# Side-chain changes in a minibinder against RecX

A loop tyrosine, set among leucine and phenylalanine side chains, is the landmark of this site on the regulatory protein RecX from Lentisphaerota. The target sequence may represent a single domain, and the minibinder has 64 residues. All structures are computed, and each mutation's effect is inferred from those predictions rather than measured.

Target: MSPARKTAFEYAARILGIRAHSTGELRIKLRKKEYSKREIEEVIAEFTRLGYLNDALFAESLCANLSARGNGKRKIFSRLRTKGIDNTLLKEVLEKHEEDLPEEESAVAALSRKMPSLRREPDERKRKEKALRFLAGRGFSAAAVYAAWNRLSGGRPD

Starting design: DFELYRAQYEQRKAASALLAKLSGSEEDIEFVERERKEATKEFARKYREYRRAQRNGEPFTYED

Predicted structure:
Amino acid sequence: MSPARKTAFEYAARILGIRAHSTGELRIKLRKKEYSKREIEEVIAEFTRLGYLNDALFAESLCANLSARGNGKRKIFSRLRTKGIDNTLLKEVLEKHEEDLPEEESAVAALSRKMPSLRREPDERKRKEKALRFLAGRGFSAAAVYAAWNRLSGGRPD
Amino acid sequence: DFELYRAQYEQRKAASALLAKLSGSEEDIEFVERERKEATKEFARKYREYRRAQRNGEPFTYED
């Protein structure tokens, strides 16, 4: 058995070799391993300088992936916050994403993929309730939820 | 979005290579070799998934 404890640098390199982390996520894991605050901040500063940590890339990647999986702005915001992404970067990433794919269009896409399952419900009122609950549970805004339903239920023009 | 996945994949590979430089332990060296092989297989699979998503007009997604 190896009694020697890994350095904070060795441990951080190991977990980053498995997948990308935000600085916030890495900080939490290093604290759980009881590395000192100084050791942790030294690792974060050096790995950021060397490019092994990049919160902008992390936030953009997480946002794009969650959106592609059919999640709305509220859930993406929550996940970025949980990962310790600062408010300025968080707002910047979400604003850029909204320009590329408006939330309504994202909600329409998510609902379209869910519609075959929803059509198993023969009662139209219950089907609508399930659709709205599905989209709300995915973190879409109320405006996006209703707009998506109206467009896919044979609804009205704007 | 595949380009964002690829960028993170390259970060992951670089961190794994760093571990091999920092650690002299046989356990870590074996871990690095295993992860390199698995990461290569994963990338090939994700690239095929990306190409399939393009053909189907679907967004590319992945699990971490």

The binder's first helix runs across the site, passing that tyrosine, target Y52. Its second helix reaches target K6, R14 and I18, and its C-terminal loop lies near target N65, A68 and R69. All mutations are in the binder. Each variant is compared with the working design, the best so far.

## 1. R12F and L18F

Relative to the starting design, R12F with L18F is predicted to weaken the association greatly. In the first helix, binder R12 hydrogen-bonds to the backbone of target G17 and I18, while L18 rests against target A13, F47 and Y52. The variant cannot be placed reliably. Phenylalanine cannot supply arginine's hydrogen bonds, which may contribute.

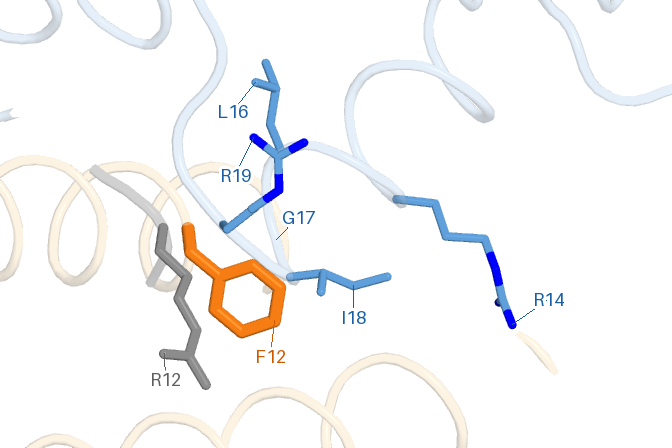
R12F overlaid on the earlier pose near target G17 and I18, with the old side chain gray, the new one orange and target residues blue. The close-ups each come from a single predicted structure, whose polar contacts are dashed; the text goes by what most predictions agree on, which may be fewer bonds.

## 2. Q8N and L18G

The computed change in binding for Q8N with L18G is a large decrease. In the first helix, the shorter N8 hydrogen-bonds to target S61 but gives up Q8's contacts with target A20 and L57. G18 only grazes target Y52, leaving target A13 and F47 uncovered. Binder Q11 and A15 gain contact with that tyrosine, apparently too little to replace the lost nonpolar packing.

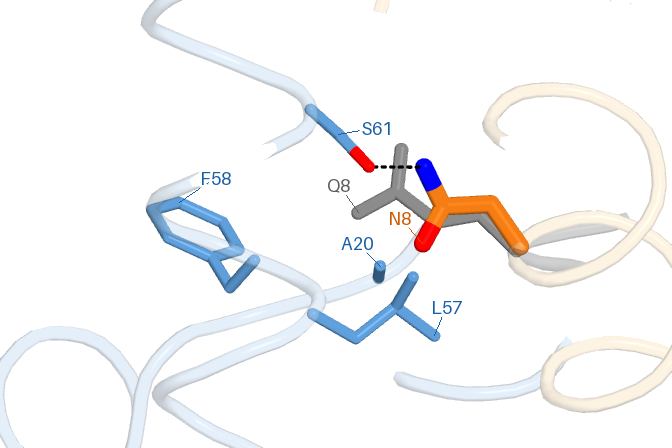
Q8N with target A20, L57, F58 and S61.

## 3. L19P and L22F

The modelled consequence of L19P with L22F is a large loss in complex formation. Late in the first helix, L19 lies against target E10, A13 and R14, and L22 against target F9 and E10. No dependable arrangement emerges for the variant. Proline lacks a backbone NH and may disrupt the helix, though the bulkier F22 could also matter.

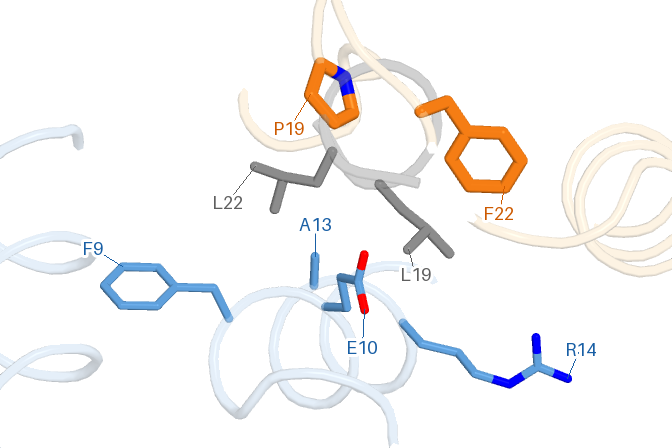
L19P and L22F overlaid on the earlier pose, with target F9, E10, A13 and R14.

## 4. R12H and F31L

R12H with F31L probably makes a much worse binder, according to the prediction. R12 and the second helix's F31 both contact target I18, and F31 also meets target R14. The variant's position is unresolved. Histidine may be too short to reach the target backbone, and leucine offers less surface than phenylalanine.

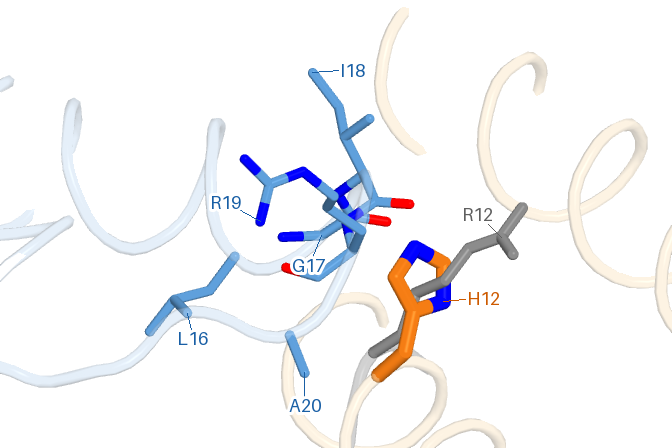
R12H beside target residues L16 through A20.

## 5. A15E and T61V

Compared with the working design, A15E with T61V greatly weakens the predicted association. A15, midway along the first helix, sits against target L16, and the loop residue T61 meets target A68 and R69. The model finds no clear placement. Valine roughly preserves threonine's shape, so the likelier cause is a larger, charged side chain beside a target leucine.

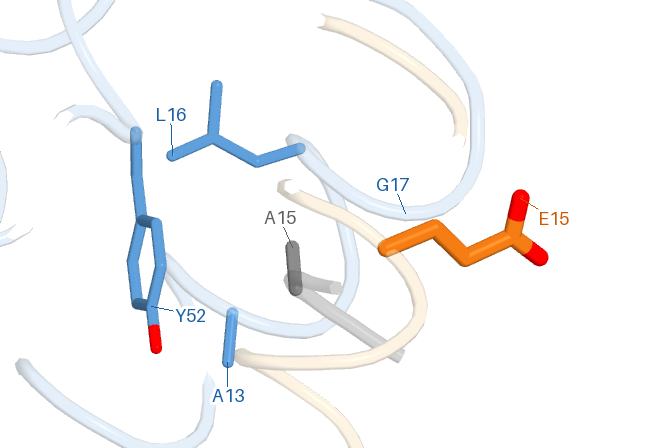
A15E with target A13, L16, G17 and Y52.

## 6. S23I and F31D

For S23I with F31D, computed binding decreases sharply. S23, in the loop after the first helix, only brushes target E10, whereas F31 covers target R14 and I18. The variant's docking is uncertain. Aspartate could in principle pair with that arginine, but removing the ring's nonpolar surface plausibly costs more.

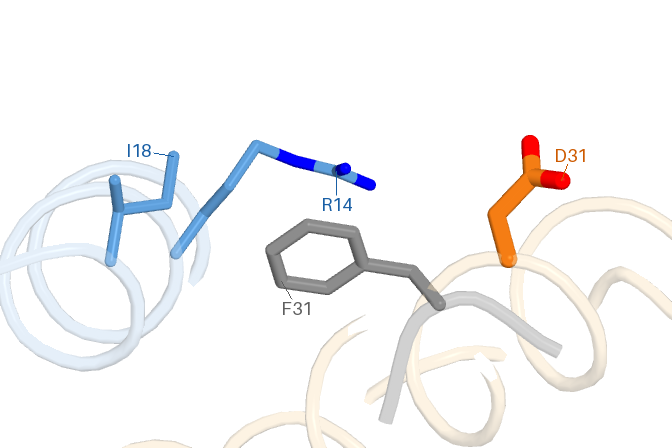
F31D with target R14 and I18.

## 7. L4T and A15F

L4T with A15F brings a large predicted loss in complex formation. L4, early in the first helix, contacts target E60 and S61, and threonine is smaller and less suited to helices. F15 puts a ring where only a methyl group faced target L16. With no trustworthy model of the complex, crowding is a possible explanation only.

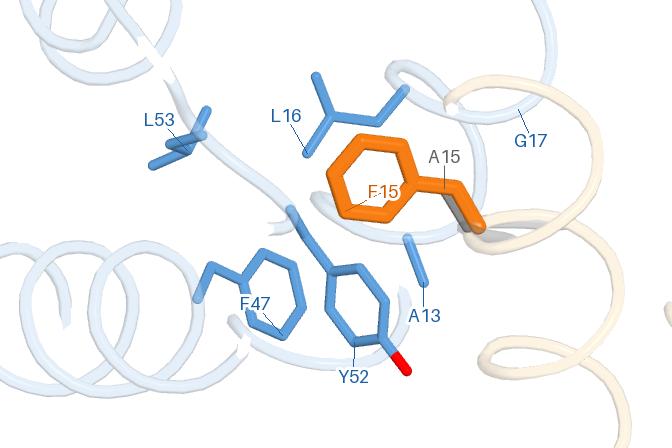
A15F among target A13, L16, G17, F47, Y52 and L53.

## 8. D1M and L18Y

The prediction marks D1M with L18Y as probably a better binder. At the N-terminus, D1 scarcely reaches target A64, while M1 rests on target A64 and N65. Y18 retains target F47 and Y52 and exchanges target A13 for L50. Binder A15 also gains target Y52, and binder Q8 and Y62 form hydrogen bonds to target S61, although L4 and Q8 lose their packing against that serine.

Methionine's flexible nonpolar chain and tyrosine's fit among aromatic neighbours could both help. Both mutations enter the working design.

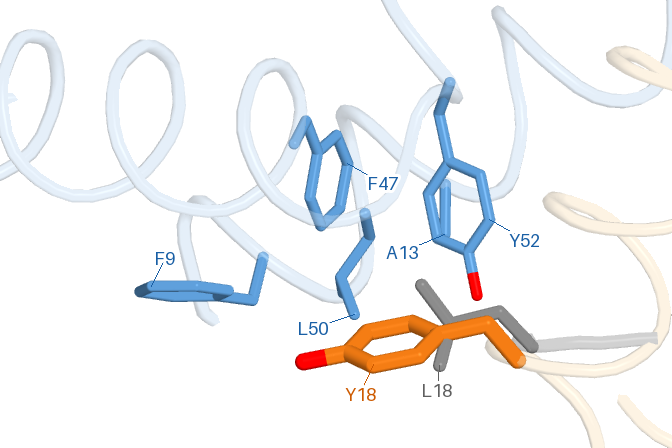
L18Y with target F9, A13, F47, L50 and Y52.

## 9. S23T and Y62F

Relative to the new working design, S23T with Y62F leaves the predicted association essentially unaltered. T23 remains at the fringe of target E10. In the C-terminal loop, F62 loses the hydrogen bond to target S61 but lies against it, keeping the packing and backbone hydrogen bond with target N65. The hydroxyl appears dispensable. Neither mutation is retained.

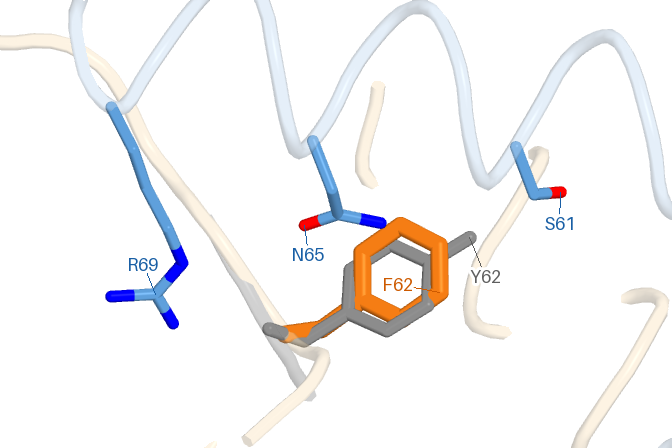
Y62F with target S61, N65 and R69.

## 10. Q8K and Y62S

The computed change in binding for Q8K with Y62S is a decrease. K8 preserves glutamine's contacts and, like binder L4, adds packing against target S61. S62 hydrogen-bonds to target N65 but loses the ring's packing there and the bond to target S61. Since phenylalanine was tolerated, the missing ring is a reasonable suspect, although lysine's charge may contribute.

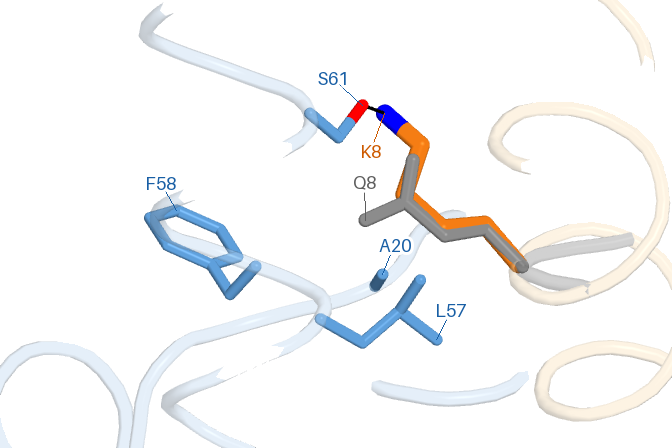
Q8K with target A20, L57, F58 and S61.

## 11. A14G and Y18I

The modelled consequence of A14G with Y18I is a loss in complex formation. In the first helix, G14 largely gives up alanine's contact with target Y52. I18 in the binder keeps target F47 and Y52 but misses L50. Binder A15 also loses the tyrosine, though Q11 gains it. Thinner packing and glycine's helix-loosening tendency could both be responsible.

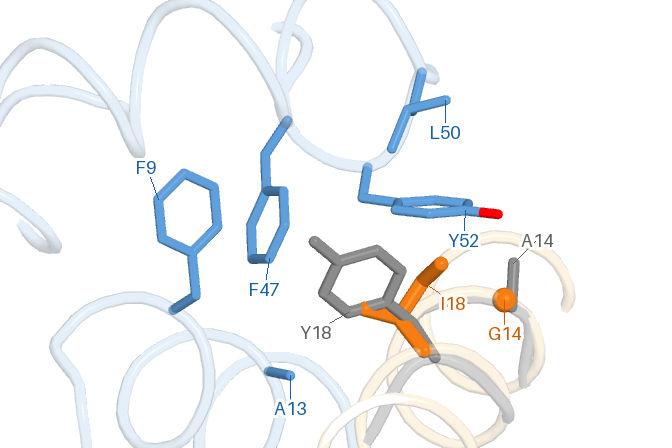
Y18I and A14G with target F9, A13, F47, L50 and Y52.

## 12. L22Y and D64S

L22Y with D64S is probably a neutral change, as modelled. Y22 loses target F9 and hardly meets target E10, while binder L19 loses target A13. At the C-terminus, S64 replaces aspartate's glancing contacts with a hydrogen bond to target S61. The effects may cancel, or both may be small. The working design stands.

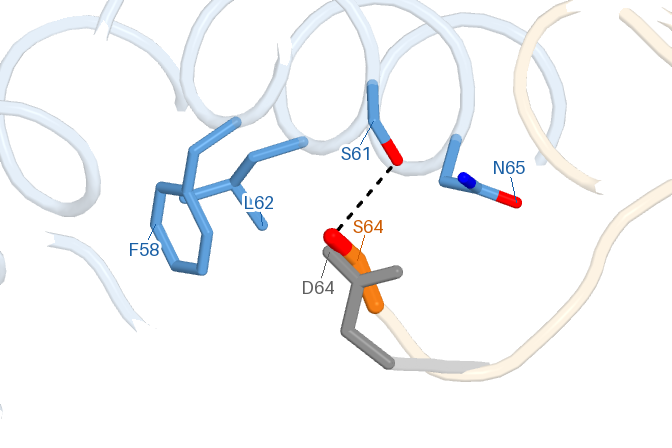
D64S with target F58, S61, L62 and N65.

## 13. A7Y and A15L

Against the working design, A7Y with A15L is predicted to weaken the association greatly. Both alanines face the target from the first helix, A7 at target L57 and A15 at target L16 and Y52. The variant has no well-defined binding position. Charged, aromatic and aliphatic replacements of A15 now share this outcome, suggesting limited room, although each had a companion mutation.

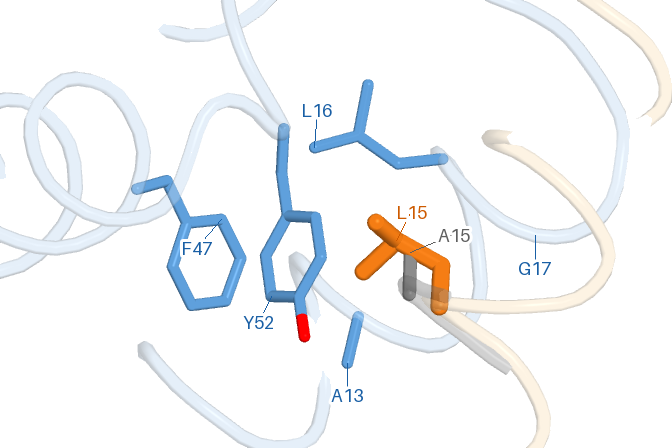
A15L with target A13, L16, G17, F47 and Y52.

## 14. Q8A and T61Q

Computed binding falls steeply for Q8A with T61Q. A8 loses target A20 and the hydrogen bond to target S61, and only skims target L57. Q61 does not maintain threonine's contacts with target A68 and R69. Binder M1 also loses target N65, and A15 loses target Y52. Loosening the helix and loop contacts together could explain the size of the drop.

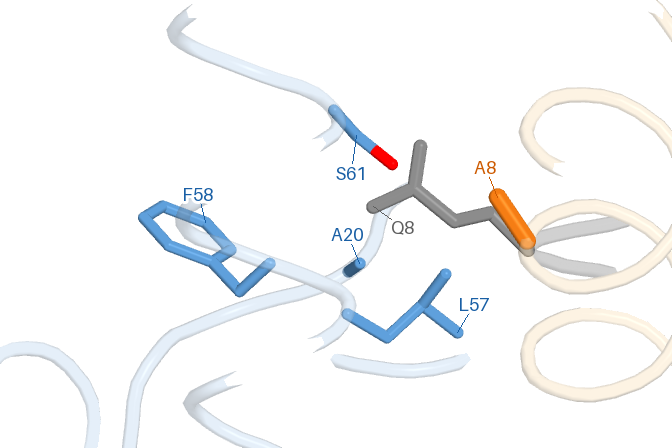
Q8A with target A20, L57, F58 and S61.

## 15. E35N and D64L

E35N with D64L brings a predicted gain in complex formation. In the second helix, E35 only approaches target G17 and I18, whereas N35 hydrogen-bonds to the G17 backbone. L64 settles against target S61 and L62, which aspartate merely brushed. An amide suits exposed backbone and leucine suits a nonpolar neighbour, so either may account for the gain. Both mutations are carried forward.

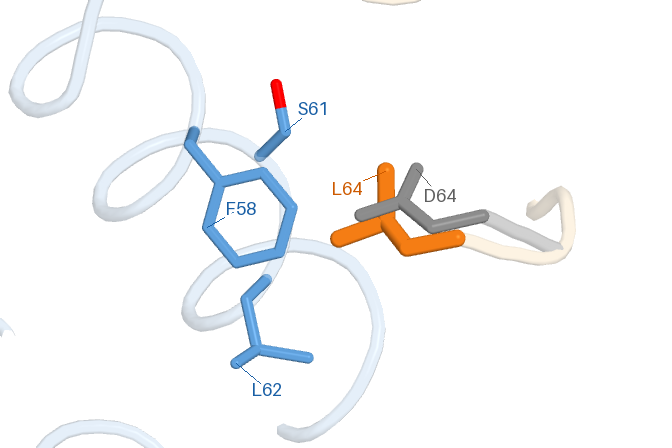
D64L with target F58, S61 and L62.

## 16. Q8L and Y62F

The prediction makes Q8L with Y62F probably neutral. L8 keeps target L57 but loses target A20, and both mutated residues lose their hydrogen bonds to target S61. F62 retains its backbone bonds to target N65 and R69. Binder Q11 and R12 also lose bonds to the backbone of target G51 and I18, respectively, while Q11 gains target Y52. Nonpolar packing may compensate for these losses. The variant is not adopted.

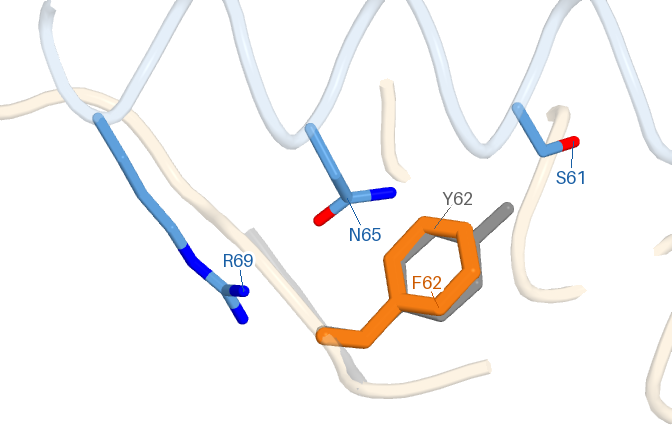
Y62F with target S61, N65 and R69.

## 17. S23T and E63D

Relative to the working design, S23T with E63D does not appreciably alter the predicted association. T23 again stays marginal to target E10. In the C-terminal loop, D63 preserves the salt bridge to target R69, suggesting that charge matters more than length here. Neither mutation is kept.

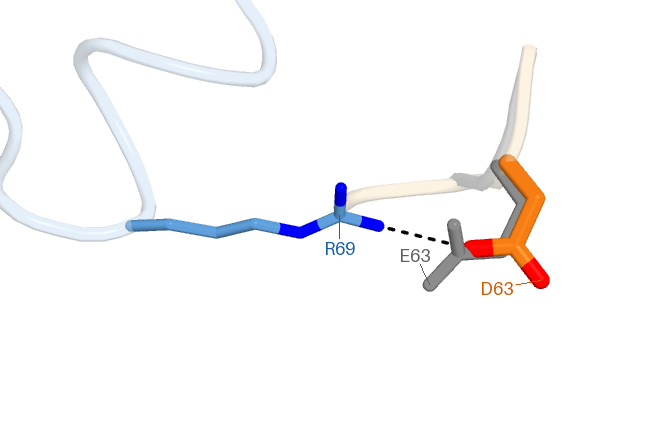
E63D with target R69.

## 18. Y18W and F31M

The computed change in binding for Y18W with F31M is a decrease. W18 keeps target F47 and Y52 and adds F9 and A13, but loses L50. M31 keeps target R14 and loses target I18. Binder L22 no longer meets target F9 and E10, and binder D28 loses its salt bridge to target R14. Tryptophan's bulk may displace nearby contacts, while methionine appears to cover less than the ring did.

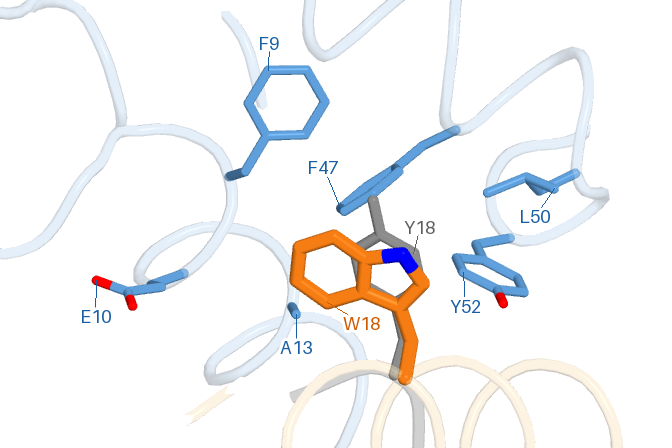
Y18W with target F9, E10, A13, F47, L50 and Y52.

## The final design and what the site favors

The best design is variant 15, carrying D1M, L18Y, E35N and D64L. Its interface is confidently modelled, and it is predicted to bind better than the starting design.

Final design: MFELYRAQYEQRKAASAYLAKLSGSEEDIEFVERNRKEATKEFARKYREYRRAQRNGEPFTYEL

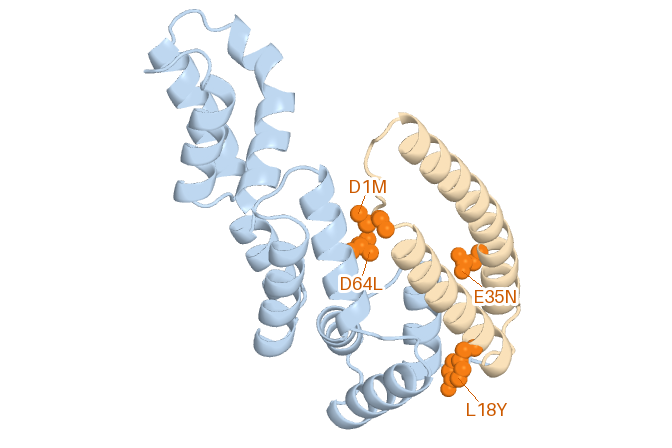
The final complex, with the target pale blue, the binder pale orange and the side chains that differ from the start as orange spheres.

Because mutations came in pairs, preferences at individual positions are inferences. The predictions favor a close-fitting first helix, with alanine at binder positions 7, 14 and 15 facing target L57, Y52 and L16. Tyrosine at 18 fits against target F47, L50 and Y52. Arginine at 12 reaches the target backbone, and leucine at 19 covers target E10 and R14. Position 8 appears to need enough side chain to reach target L57, as glutamine or leucine provides.

On the second helix, the predictions favor phenylalanine at 31 over target R14 and I18, and asparagine at 35 beside target G17, with D28 pairing with target K6 and R14. At the ends of the chain, they favor nonpolar residues at 1 and 64, threonine at 61, an aromatic ring at 62 and either acid at 63, opposite target R69.

The changes to avoid, on these predictions, are enlarging A15, replacing R12 or F31, shrinking or overfilling position 18, and introducing proline or glycine along the binding face of the first helix.